# Side-chain replacements in a nanobody against a STAS/SEC14 domain-containing protein

Target sequence, from Chloroflexota: MEYSIAPSDDGKYIILKVVGQFGRQQALQYHLEAHRMGRQMGIDRFLLDFSEGRNTDTVLRHYTFVSQDMRHPEINLDARIAMLVNPYDHSHDFIEAMLKHEGVDVALFYDVQAAVAFLNKA

Starting nanobody sequence: QVQLVESGGGLVQAGGSLRLSCTASGRTLDDYGIAWFRQAPGKERDRVSAIDWGIGYTWYHDSVKGRFTISRDNAKNTVYLQMNSLKPEDTAVYYCAATLDFFNSDPRAVDYWGQGTQVTVSS

Predicted starting complex, target first:
């Protein structure tokens, strides 16, 4: 598993890109790192690019990630979040639904232009 | 190895109902998801619905949500797909599938396939 975290060229959002297979513990680590960078730079918008990443954990571990790990106090749930995903990967449908129920401004995309447009809304 | 046997296919009028069954035999499916795929003539196999054997989490493709219900009977090693309000576009061969990669709807990620059962919905 490899990941990178950097601000966008225009400084308007943080880009997290994940490549390869990952699990719950790695997911918490890179989310915390991305949100810390956002806080340090005053950025509250995130592009989470999972289009080349894959989490093959059980359904229960996915549920635990959203219900417990994403409640970590360093994670900004008031942020706007775009998730870019592979069309065959439905793990983020599950995560999006749970986060939306919690009131997070999150949406799932298969196209990077649509994801960026969502993040740039006023 | 796992053997998957489908039943319950047939011919039905639009608006009708059918119930498909998939019985698994061989090994324990504790970590598997069981899914239904369908393939219409000239099309690829597309995932219709899935149920996680462990905690029973269900997934539905948007085209069938509200009309199809997936359920399981662990004692009988059987998964059911109740199909209501059937439409001609639901006509396809329906395949039962078992996978360790529950959230991945790519048919190439399927570990075991059934033989398929024909569902035909006439207008």
């Amino acid at each position: 598993m490899e990941y990178s975290i950097a601000p966008s060229d225009d400084g308007k959002y943080i880009i997290l890109k994940v490549v390869g297979q990952f699990g719950r513990q790695q997911a918490l680590q890179y989310h915390l790192e991305a949100h810390r960078m956002g806080r340090q730079m005053g950025i509250d918008r995130f592009l989470l690019d999972f289009s080349e990443g894959r989490n093959t954990d059980t359904v229960l571990r996915h549920y635990t990630f959203v219900s417990q790990d994403m409640r970590h106090p360093e994670i900004n749930l008031d942020a706007r979040i775009a998730m870019l995903v592979n069309p065959y990967d439905h793990s983020h449908d599950f995560i999006e639904a749970m986060l939306k129920h919690e009131g997070v401004d999150v949406a799932l995309f298969y196209d990077v232009q649509a994801a960026v447009a969502f993040l740039n809304k006023a | 190895q796992v053997q998957l046997v489908e039943s319950g296919g047939g011919l039905v009028q639009a608006g009708g109902s059918l119930r498909l069954s998939c019985t698994a035999s061989g090994r324990t499916l504790d970590d598997y998801g069981i899914a239904w795929f369908r393939q219409a003539p000239g099309k690829e196999r597309d995932r219709v619905s899935a149920i996680d054997w462990g905690i029973g989490y269900t997934w539905y493709h948007d085209s069938v949500k509200g009309r199809f219900t997936i359920s399981r009977d662990n004692a009988k090693n059987t998964v059911y797909l109740q199909m209501n309000s059937l439409k001609p576009e639901d006509t396809a061969v329906y395949y039962c599938a078992a996978t360790l990669d529950f959230f991945n709807s790519d048919p190439r990620a399927v570990d075991y396939w059934g033989q398929g059962t024909q569902v035909t919905v006439s207008s």

The site comprised target loop residues Gly53–Asn55, Asp57, Thr58 and Tyr88–Ser91, with helical residues Val59, Leu60, His62, Asp93 and Phe94. The nanobody's CDR2 lay against target Val59, Phe94 and His90, while CDR3 extended from Val59 to Tyr88. Numbering is sequential along each chain, rather than by an antibody scheme.

All structures and binding outcomes here were computed, not measured. Each candidate was built on, and compared with, the best design so far, termed the baseline. All replacements were in the nanobody.

## CDR2 and the flank of CDR3

According to the model, Asp52Glu with Asp106Gly likely diminished binding. The aspartates had rested against target Val59 and Tyr88, respectively. The candidate could not be placed reliably, and neither replacement could be blamed individually.

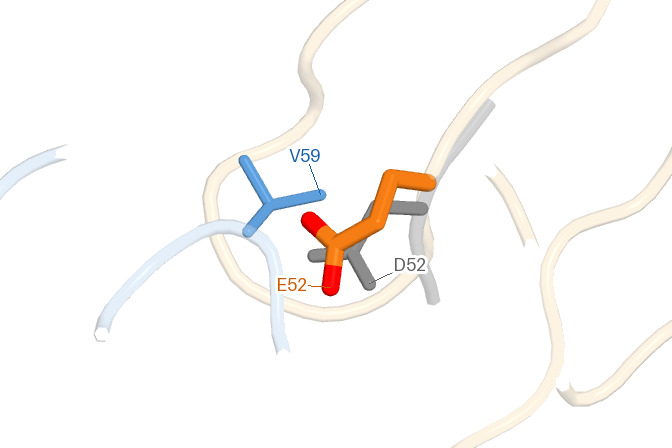
Asp52Glu beside target Val59, with the old side chain gray, the new one orange and target residues blue, as in all close-ups. The close-ups each come from a single predicted structure, whose polar contacts are dashed; a bond that most other predictions lack is treated as absent in the text.

With Gly54Glu, predicted binding improved over the baseline. Glycine had made no consistent target contact, whereas glutamate grazed target Thr58 and Leu60, perhaps usefully extending the interface edge. The replacement was carried forward.

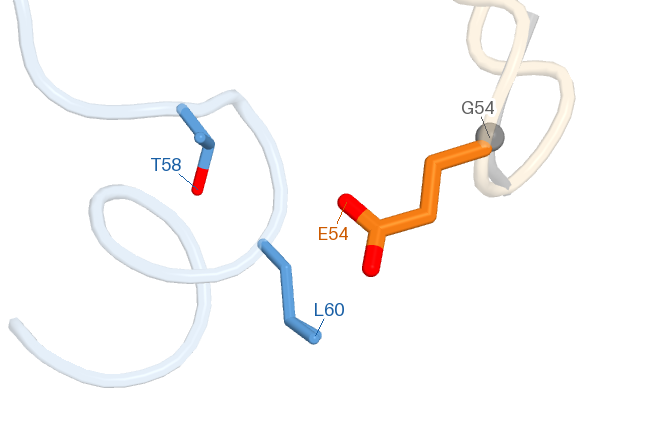
Gly54Glu with target Thr58 and Leu60.

In this model, Asp52Glu with Ser105Thr appeared to leave the nanobody far worse at binding. Asp52 had contacted target Val59, and Ser105 had hydrogen-bonded to target His90 and the Tyr88 backbone. No dependable pose emerged, leaving the contribution of each replacement unresolved.

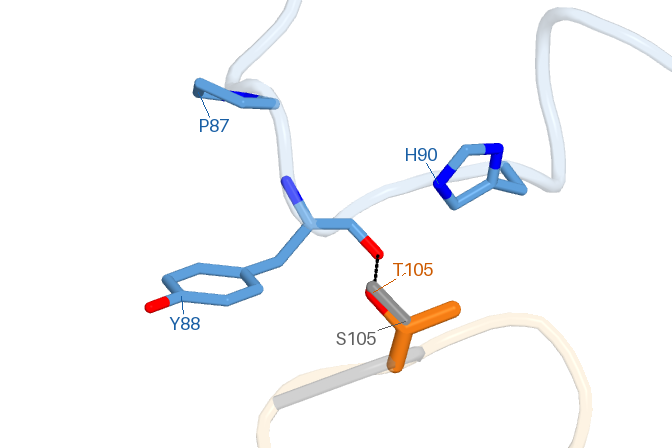
Ser105Thr with target Pro87, Tyr88 and His90.

## CDR3 around target Arg54

The model indicated that Trp53Glu with Asn104Tyr likely enhanced binding greatly. Neither residue at position 53 engaged the target consistently. Asn104 had only brushed target Arg54 and Tyr88, whereas tyrosine packed against both and Asp89, plausibly because its broad ring filled the space better. Nanobody Glu54 gained packing and a hydrogen bond with target Thr58, and Asp101 settled against Arg54, although Ile55 left Val59. Both replacements were retained, their effects unseparated.

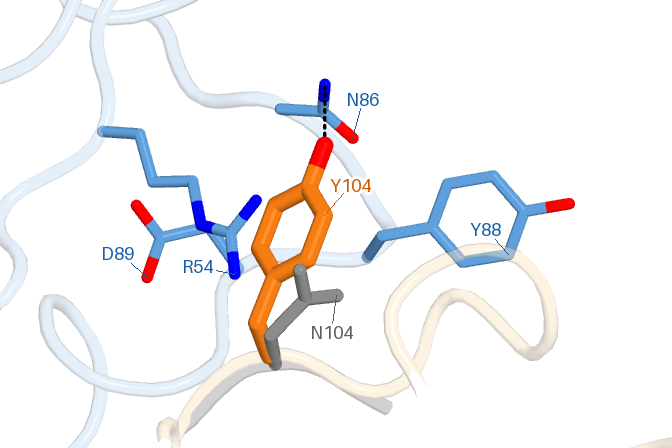
Asn104Tyr with target Arg54, Asn86, Tyr88 and Asp89.

For Asp101Glu with Phe103His, computed binding surpassed the baseline. Glu101 preserved the salt bridge to target Arg54, though not the packing. His103 kept the main-chain hydrogen bond to target His90 and traded packing on His90 and Phe94 for a hydrogen bond to the Asp57 backbone.

Nanobody Ile55 regained target Val59, and Tyr104 bonded to the Asn55 backbone. Tyr104 and the Ser105 side chain lost contacts with target Tyr88, which reappeared in later models. The pair entered the baseline.

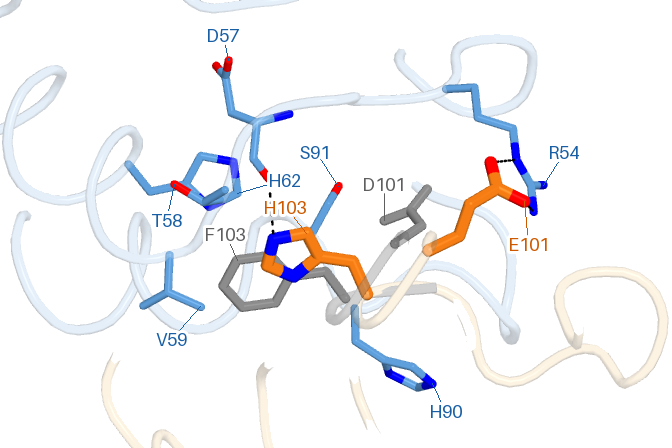
Phe103His and Asp101Glu with target Arg54, Asp57, Val59, His62, His90 and Ser91.

Asp106Glu appeared, in the model, to make the nanobody a better binder. Glutamate still lay against target Tyr88 and added a salt bridge to Arg54, presumably because the extra methylene brought its carboxylate within reach. It was carried forward.

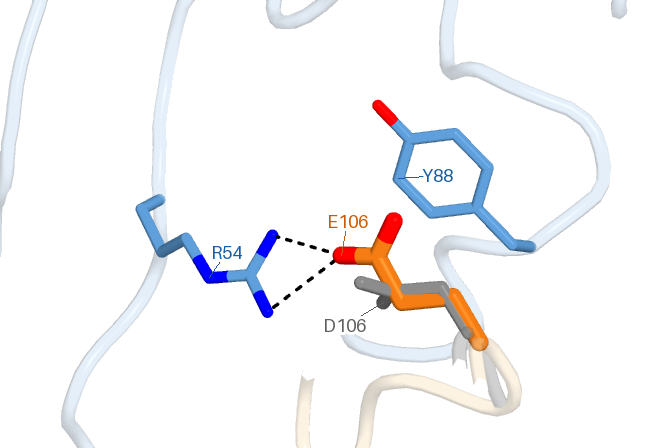
Asp106Glu with target Arg54 and Tyr88.

By the model's account, Tyr104Ser with Ser105Ala likely reduced binding sharply. Ser104 merely skimmed target Tyr88, giving up the ring's packing and the Asn55 hydrogen bond. Ala105 kept the main-chain bond to Tyr88 and packed against it, but lacked a hydroxyl for serine's other bonds. Nanobody Glu106 also lost its salt bridge. Gains elsewhere, including a hydrogen bond from nanobody Trp59 to target Asp93, evidently did not compensate.

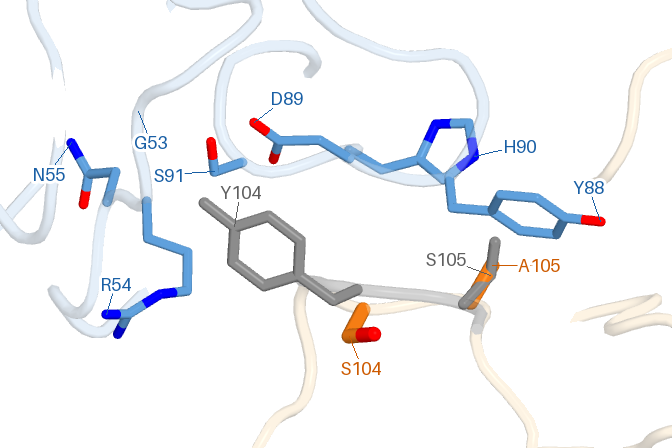
Tyr104Ser and Ser105Ala with target Arg54, Asn55 and Tyr88–Ser91.

## The target's Val59–Phe94 patch and Tyr88 loop

With Tyr57Gly, predicted binding deteriorated greatly relative to the baseline. Tyrosine had covered target Val59 and Phe94, and the glycine candidate had no reliable pose. Removing the ring probably left this hydrophobic patch without an important partner.

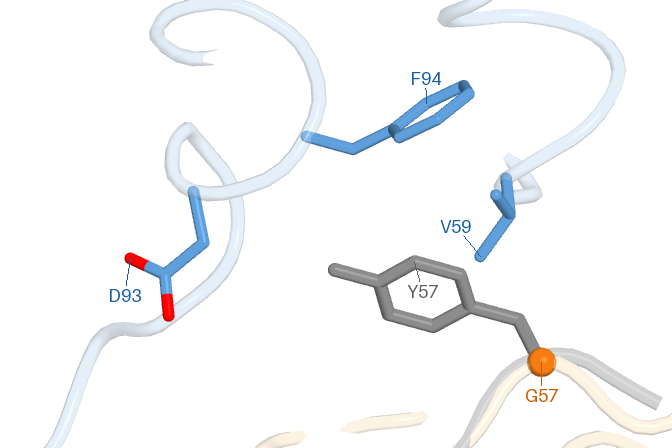
Tyr57Gly, overlaid on the baseline pose, with target Val59, Asp93 and Phe94.

In the model, Glu106Tyr seemed to leave the nanobody much poorer at binding. Glutamate had paired with target Arg54 while resting on Tyr88. No trustworthy complex was obtained with tyrosine, which cannot supply that charge and may also have been too bulky.

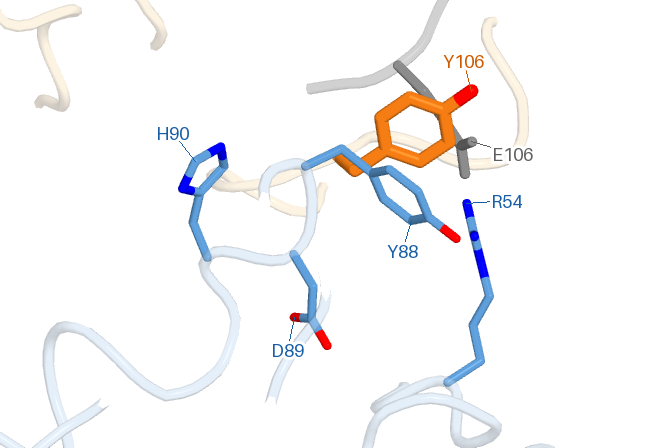
Glu106Tyr, overlaid on the baseline pose, with target Arg54, Tyr88, Asp89 and His90.

The calculations suggested that Tyr57Trp with Ser105Thr likely weakened binding. Tryptophan retained contact with target Val59 and Phe94. Threonine maintained the bonds to the Tyr88 backbone but lost the one to His90, possibly because its methyl group reoriented the hydroxyl. Nanobody Glu54 and His103 gained packing on target Thr58 and His90, respectively. A cost from the larger ring could not be excluded.

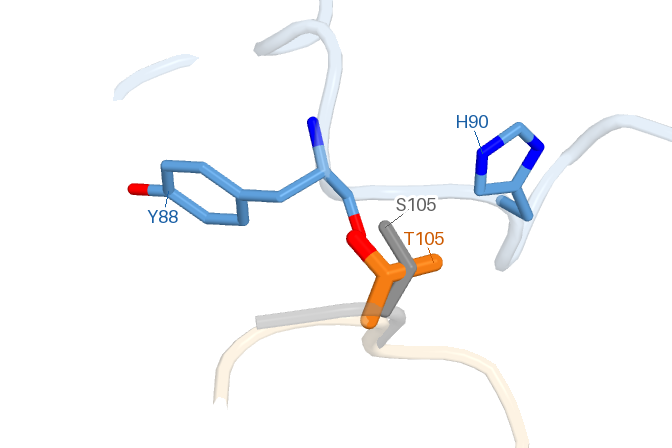
Ser105Thr with target Tyr88 and His90.

For Ser105Gly, modelled binding fell far below the baseline. Serine had tied CDR3 to target Tyr88 and His90, and without it the nanobody could not be positioned with confidence. Loss of the hydroxyl, added loop flexibility or both may have been responsible.

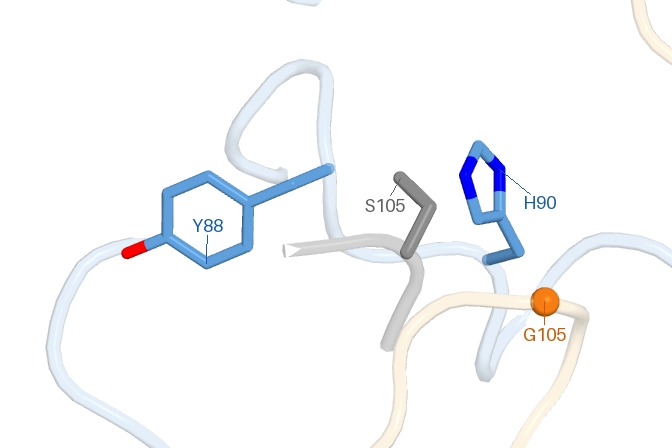
Ser105Gly, overlaid on the baseline pose, with target Tyr88 and His90.

## The CDR3 tip and CDR2 edge

In this model, the reversion His103Phe appeared to make the nanobody far worse at binding. Phenylalanine kept the main-chain bond to target His90 and packed more widely, adding Thr58, Val59 and His90 to His62 and Ser91. It could not, however, hydrogen-bond to the Asp57 backbone, suggesting that this polar contact outweighed extra hydrophobic coverage.

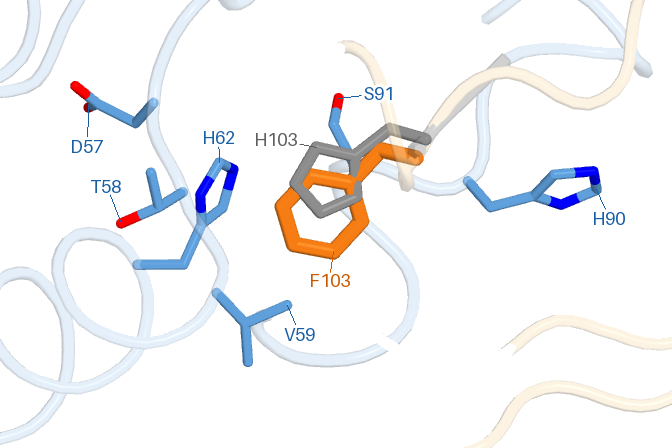
His103Phe with target Asp57–Val59, His62, His90 and Ser91.

Judging from the model, Glu53Asp likely diminished binding. Glu53 now lightly touched target Thr58, whereas the shorter aspartate made no persistent contact, and nanobody Asp52 lost its packing on target Val59. These small differences offered only a tentative explanation.

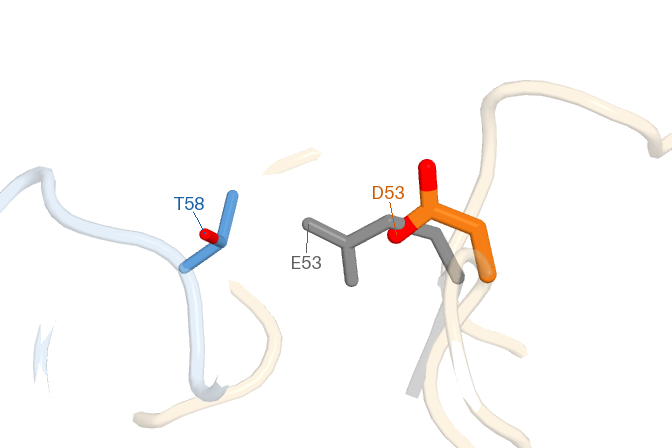
Glu53Asp with target Thr58.

With Tyr104Arg, expected binding dropped steeply from the baseline. Tyrosine's packing and Asn55 hydrogen bond gave way to glancing contacts with target Gly53, Arg54, Tyr88 and Asp89, and nanobody Glu106 lost its salt bridge. A flexible, positive side chain probably fitted poorly beside target Arg54, despite the nearby Asp89.

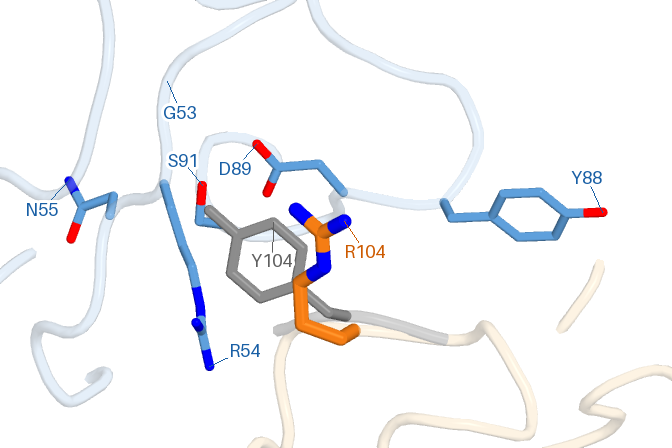
Tyr104Arg with target Gly53–Asn55, Tyr88, Asp89 and Ser91.

As modelled, Asp52Glu with Tyr104His seemed to leave the nanobody a much weaker binder. Glu52 still rested on target Val59. His104 preserved the Asn55 hydrogen bond and packing on Arg54 and Asp89, but no longer packed against Tyr88. The smaller ring may have contributed, although its effect was not separated from that of Glu52.

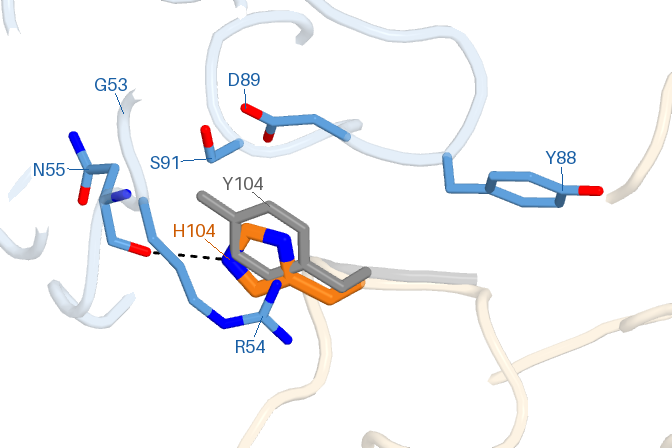
Tyr104His with target Gly53–Asn55, Tyr88, Asp89 and Ser91.

## The complete interface

The best design carried Trp53Glu, Gly54Glu, Asp101Glu, Phe103His, Asn104Tyr and Asp106Glu. It was predicted to bind far better than the starting nanobody, with a confidently modelled interface.

Final sequence: QVQLVESGGGLVQAGGSLRLSCTASGRTLDDYGIAWFRQAPGKERDRVSAIDEEIGYTWYHDSVKGRFTISRDNAKNTVYLQMNSLKPEDTAVYYCAATLEFHYSEPRAVDYWGQGTQVTVSS

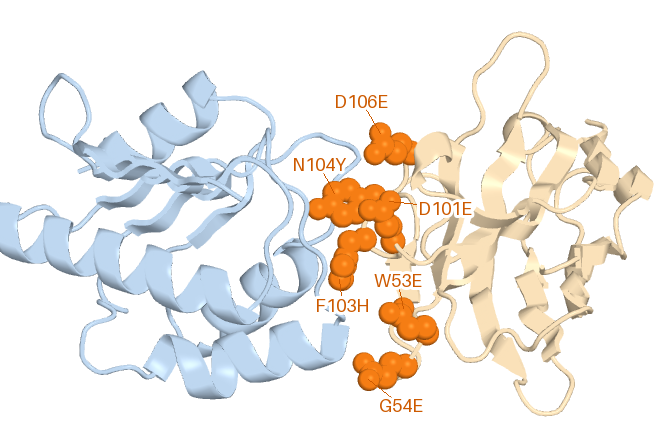
The final complex, with the target pale blue, the nanobody pale orange and side chains differing from the start as orange spheres.

The predictions favored a CDR3 that combined charge pairing with well-placed hydrogen bonds. Acidic residues at nanobody positions 101 and 106 paired with target Arg54, with glutamate preferred at 106. Tyr104 spanned target Arg54, Tyr88 and Asp89 while bonding to the Asn55 backbone. His103 reached the target's Asp57 backbone, and Ser105 offered a small hydroxyl side chain to Tyr88 and His90.

In CDR2, the models favored an aromatic residue at 57 over target Val59 and Phe94, and glutamates at 53 and 54 near target Thr58. Nanobody Asp52, Ile55 and Phe102 also covered Val59, and Trp59 met His90, although their individual importance was not established.

The predictions argued against glycine at nanobody positions 57 or 105, aspartate at 53, phenylalanine at 103, arginine at 104 and tyrosine at 106. Glutamate at 52, tryptophan at 57, serine or histidine at 104, threonine or alanine at 105 and glycine at 106 occurred only in unfavorable pairs, so the case against each was less certain.